# Nanobody design against Immunity protein 10

The target is Immunity protein 10 from Alloalcanivorax.

Target sequence: MNATRVTFHARSVVLDHPEGFCYLLGFADDPENPERYLVLQRDFEALEAVEEAPGYYLEWCDPEHGGWGGVDTVTQTADALTLTFEAAVGEMLGLRCLTITFDAGGVDDATLSARLERMFRDCGVRLSLL

Starting nanobody, numbered sequentially along the chain: QVQLQESGGGLVQAGGSLRLSCAASGSTSFIRFTGWYRQAPGKEREQVAGITNIDRTKYADSVKGRFTISRDNDTVYLQMNSLKPEDTAVYYCAALKIFIDEDDDEKYYWGQGTQVTVSS

All structures and binding effects here are computed, so they are presumably reasonable guesses, not measurements.

## G50->R

Binder G50, in CDR2, only grazes target F21. The binder with G50->R is predicted to roughly match the starting design, which remains the current lead. The arginine rests against F21 and forms a salt bridge with target E45, but binder R32, F33 and T52 lose contacts, which may cancel the gain.

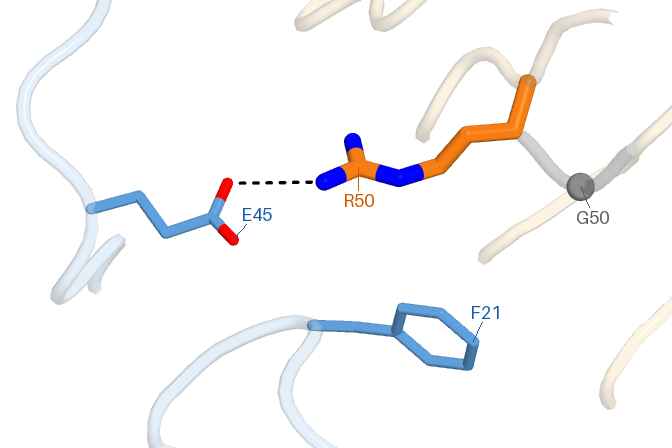
G50->R with target F21 and E45 (in close-ups, old side chains are gray, new ones orange and target residues blue). Here and below, any dashes link polar atoms that lie close in one sampled model; only those that persist from model to model count as bonds in the text.

## F30->W, K58->H and F99->I

Binder F30 (CDR1) touches target P34 and Y37, and K58 (CDR2) touches F21. F99 (CDR3) sits in a largely nonpolar pocket of target V14, G26, F27, A28, P31, Y37 and V39. The predicted affinity conferred by these edits trails far behind the current lead's. No reliable binding mode emerges. Disturbing the pocket is a plausible cause, but this variant cannot separate the edits.

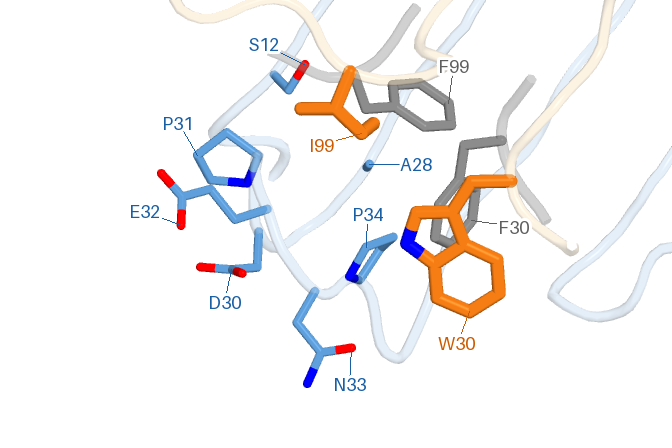
F99->I and F30->W near target S12, A28, P31 and P34.

## R56->M

Binder R56 (CDR2) forms a salt bridge with target D43. Set against the current lead, this variant's modelled binding is about the same, so the edit is not kept. Methionine lies against target C22, R42, D43 and W68, and this wider packing may make up for the lost charge pair.

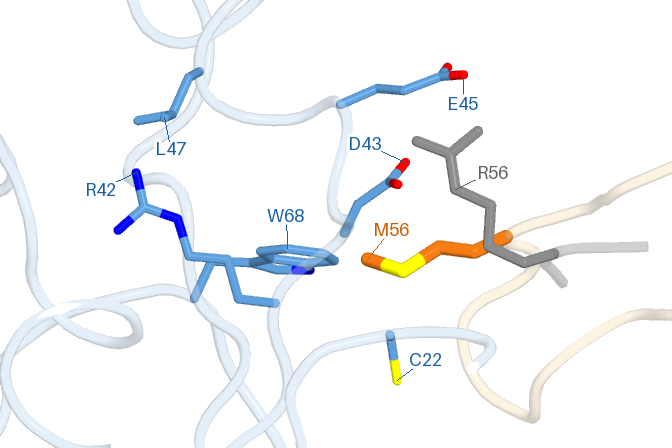
R56->M with target C22, R42, D43 and W68.

## I54->H

Binder I54 (CDR2) leans on target Y57. The binder with I54->H is expected to perform about as well as the current lead, which stays. Histidine keeps the Y57 contact. New hydrogen bonds to target E19 and S12 perhaps offset packing lost by binder R32 and R56.

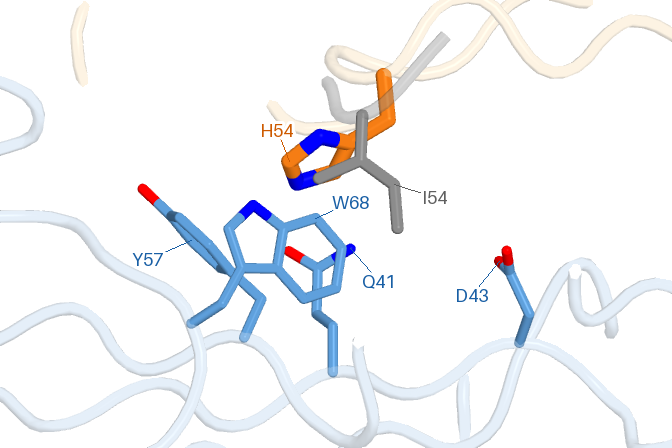
I54->H with target Q41, Y57 and W68.

## F99->H

Binder F99 fills the pocket around target G26, F27 and A28. The computed affinity conferred by F99->H falls far short of the current lead's, and the binder cannot be placed with confidence. Histidine is flat but smaller and more polar, probably a poor fit for these nonpolar walls.

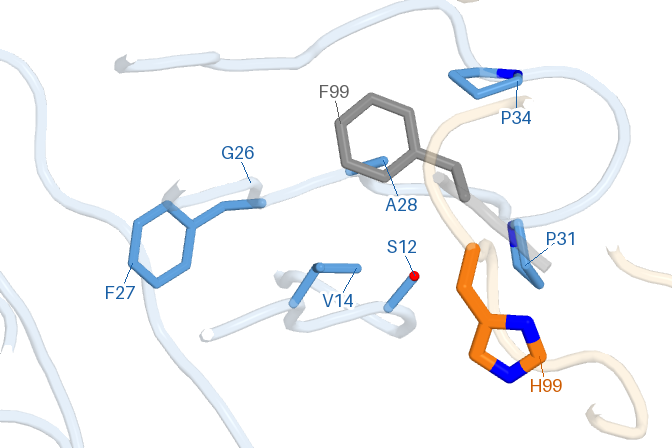
F99->H laid onto the earlier design's pose, with target V14, G26, F27 and A28.

## I54->Q, E102->A and K107->R

Binder I54 contacts target Y57, while E102 and K107 (CDR3) have no stable partners. Compared with the current lead, this variant's predicted binding is superior, and it becomes the lead. Q54 hydrogen-bonds to target Q41 and touches W68, R107 forms a salt bridge with D16, and A102 stays out of contact. The new polar pairs may help, as may removing a negative charge against an acidic target, but no edit can be credited alone.

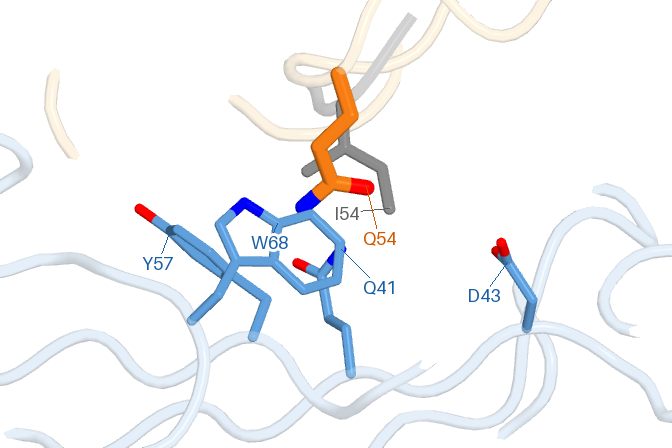
I54->Q with target Q41, Y57 and W68.

## G50->I, R56->I and F99->M

In the current lead, binder G50 skims target F21, and R56 touches F21 and forms salt bridges with D43 and E51. F99 occupies its pocket, with a backbone hydrogen bond to target S12. The binder with these edits is predicted to underperform the lead by a wide margin, with no dependable pose. Losing the ring or the salt bridges could each contribute.

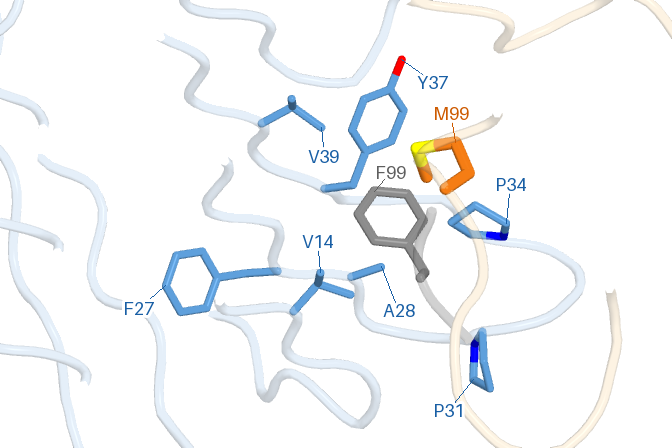
F99->M with target F27, A28, P31, Y37 and V39.

## S29->Y, Y108->S and Y109->K

Binder S29 (CDR1) touches target P63. In CDR3, Y108 lies against target E19 and hydrogen-bonds to it, while Y109 brushes E32. The expected affinity conferred by these edits trails the current lead's. Y29 still touches P63, but S108 and K109 hold no lasting contacts. Serine is probably too short to reach E19, though its share of the loss is not isolated.

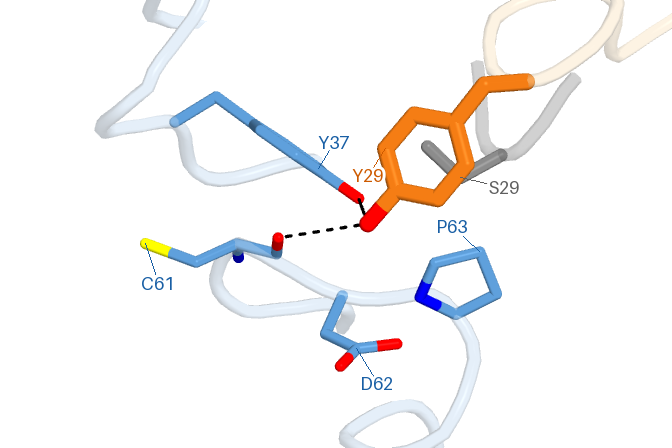
S29->Y with target Y37, C61, D62 and P63.

## F99->T

Binder F99 nestles among target G26, A28, P31, P34, Y37 and V39. Against the current lead, this variant's modelled binding is far inferior, and its placement is uncertain. Small, polar threonine would presumably leave much of the pocket empty.

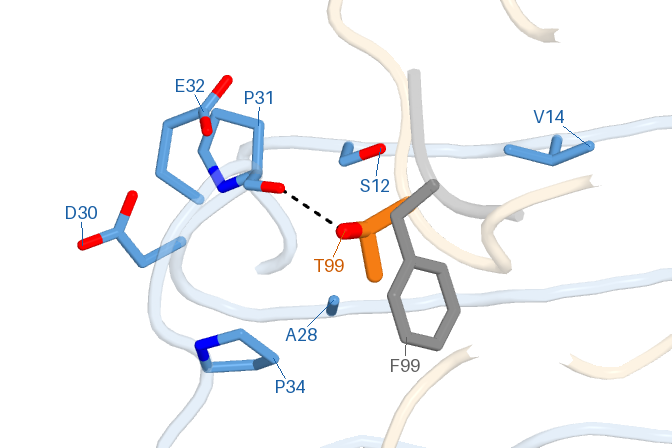
F99->T with target S12, V14, A28 and P31.

## F99->M

Methionine now replaces binder F99, in the same pocket, as the only edit. The binder with F99->M is predicted to fall far below the current lead, without a trustworthy pose. This edit alone could therefore account for the earlier result with G50->I and R56->I. A flexible nonpolar chain seems unable to replace a rigid, flat ring.

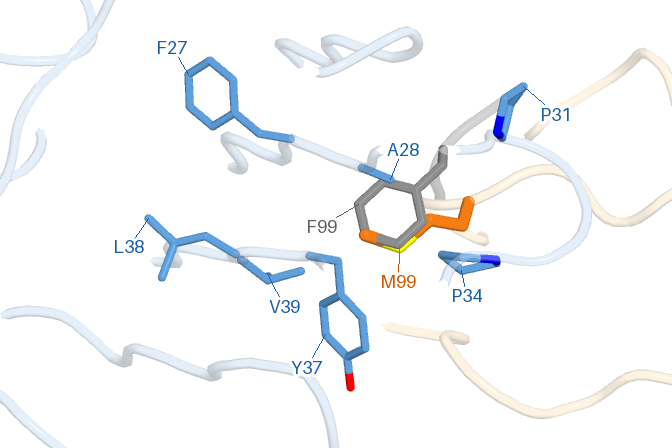
F99->M with target F27, A28, P34, Y37 and V39.

## F33->M

Binder F33 (CDR1) contacts target P18, F21, C22 and L24. The computed affinity conferred by F33->M exceeds the current lead's, and the edit is carried forward. M33 lies against target E19 and F21. Binder F99 gains target V14 and F27, and the backbone of S29 hydrogen-bonds to target Y37, although R107 loses its salt bridge. A slimmer side chain beside this target loop may let the rest of the binder seat better.

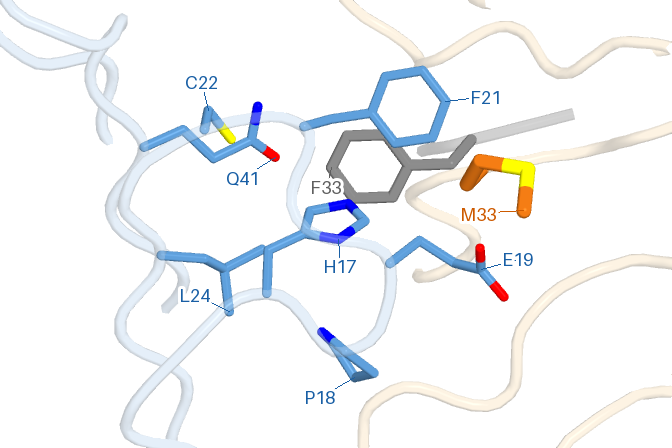
F33->M with target P18, E19, F21, C22 and L24.

## F99->I

In the current lead, binder F99 is enclosed by target residues including S12, V14, F27, P34 and Y37. Set against that lead, this variant's predicted binding is far inferior, with no convincing complex. Isoleucine is nonpolar but short and branched, again suggesting that the pocket selects for shape. The edit may also suffice to explain the earlier result with F30->W and K58->H.

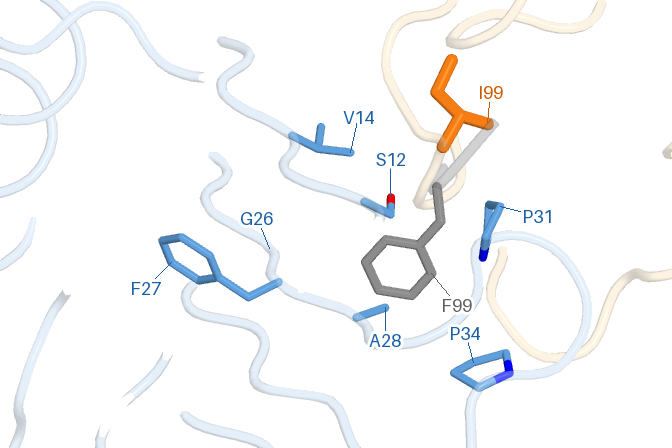
F99->I with target V14, G26, F27, A28 and P31.

## R32->K

Binder R32 (CDR1) forms a salt bridge with target E59. The binder with R32->K is predicted to outbind the current lead and takes its place. Lysine keeps the bridge. Binder S29 trades target P63 for D62, Q54 gains Y57, and K58 hydrogen-bonds to the backbone of G20. The contact at position 32 does not explain the gain, but a less bulky charged tip may let its neighbours settle.

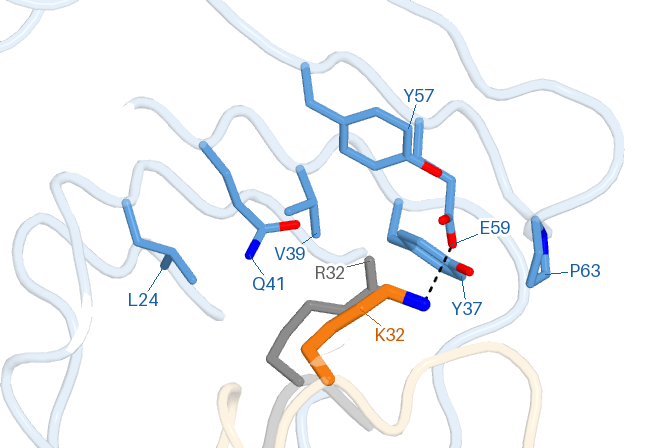
R32->K with target Y37, Q41, Y57 and E59.

## K32->Y, T57->V and K58->H

Binder K32 pairs with target E59, and T57 (CDR2) has marginal contact with F21. K58 lies along F21 and hydrogen-bonds to the target backbone at E19 and G20. The modelled affinity conferred by these edits trails the current lead's by a large margin. The binder shifts, with Y32 against target H17, C22, L24 and Q41, V57 out of steady contact, and H58 keeping only F21. Losing both lysines' polar interactions is a likely cause, though the edits are not separated.

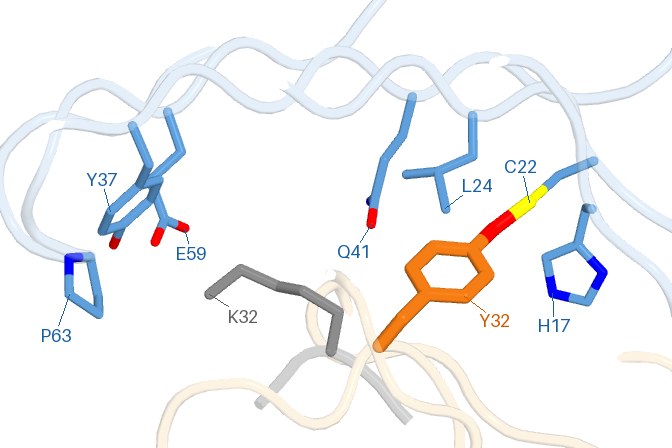
K32->Y with target H17, C22, L24, Q41 and E59.

## S29->K, M33->F and Q54->I

Binder S29 touches target D62 and bonds to Y37 through its backbone. M33 contacts target H17, E19 and F21, and Q54 contacts Y57 and W68. Compared with the current lead, this variant's expected binding is inferior. K29 moves to target P63 and the backbone of C61, F33 lacks the H17 contact, and I54 keeps both aromatic partners. Restoring phenylalanine plausibly undoes the earlier gain at position 33, but the other edits may contribute.

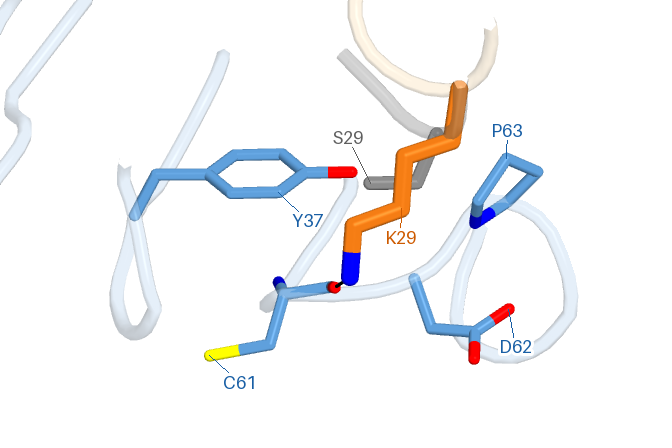
S29->K with target Y37, C61, D62 and P63.

## K58->V

Binder K58 runs along target F21 to the backbone of E19 and G20. The binder with K58->V is predicted to underperform the current lead, which stays. Valine touches only G20, and binder S29 and M33 also lose contacts. The loop's backbone carbonyls probably favor lysine's reach and hydrogen-bonding tip, both of which valine lacks.

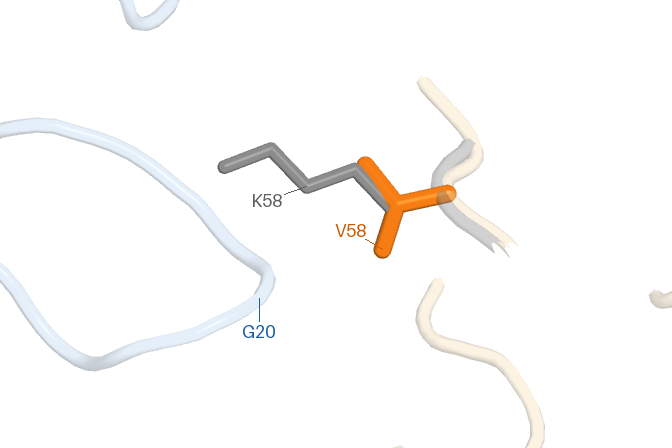
K58->V near target G20, with the old binder laid onto the new pose.

## Final design

The best design carries R32->K, F33->M, I54->Q, E102->A and K107->R. It has a confidently modelled interface and is predicted to bind far better than the starting nanobody.

Final sequence: QVQLQESGGGLVQAGGSLRLSCAASGSTSFIKMTGWYRQAPGKEREQVAGITNQDRTKYADSVKGRFTISRDNDTVYLQMNSLKPEDTAVYYCAALKIFIDADDDERYYWGQGTQVTVSS

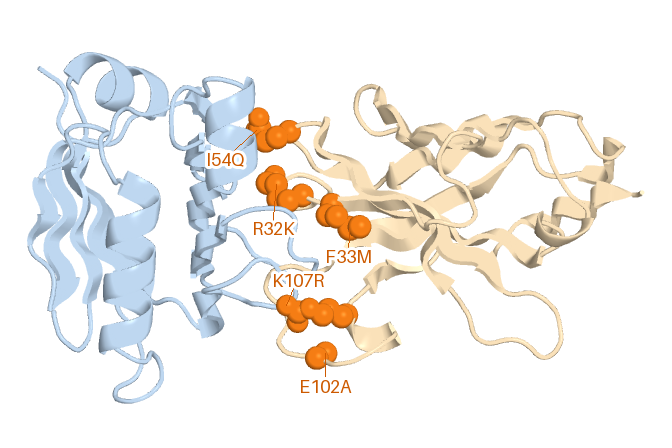
The final complex, with the target pale blue, the binder pale orange and side chains that differ from the start as orange spheres.

## What the target wants

Above all, the predictions favor phenylalanine at binder position 99, in the pocket formed by target G26, F27, A28, P31, P34, Y37 and V39. Histidine, threonine, methionine and isoleucine each sharply weaken predicted binding. Binder F30 adds aromatic packing against the same P34 and Y37, though it is never changed alone.

Along the target loop from H17 to F21, the predictions favor flexible methionine over phenylalanine at binder position 33, and a long hydrogen-bond donor, lysine, over valine at 58. Binder Y108 also bonds to target E19, with less direct evidence of its value. At position 32, they favor a positive charge facing target E59, with lysine ahead of arginine.

Binder positions 50, 54 and 56 appear more tolerant, accepting arginine, histidine and methionine respectively with little predicted change. Q54, A102 and R107 are supported only as a group. The main things to avoid are replacing F99 and shortening K58, and, less certainly, removing the charge at 32, the tyrosine at 108 or the small serine at 29.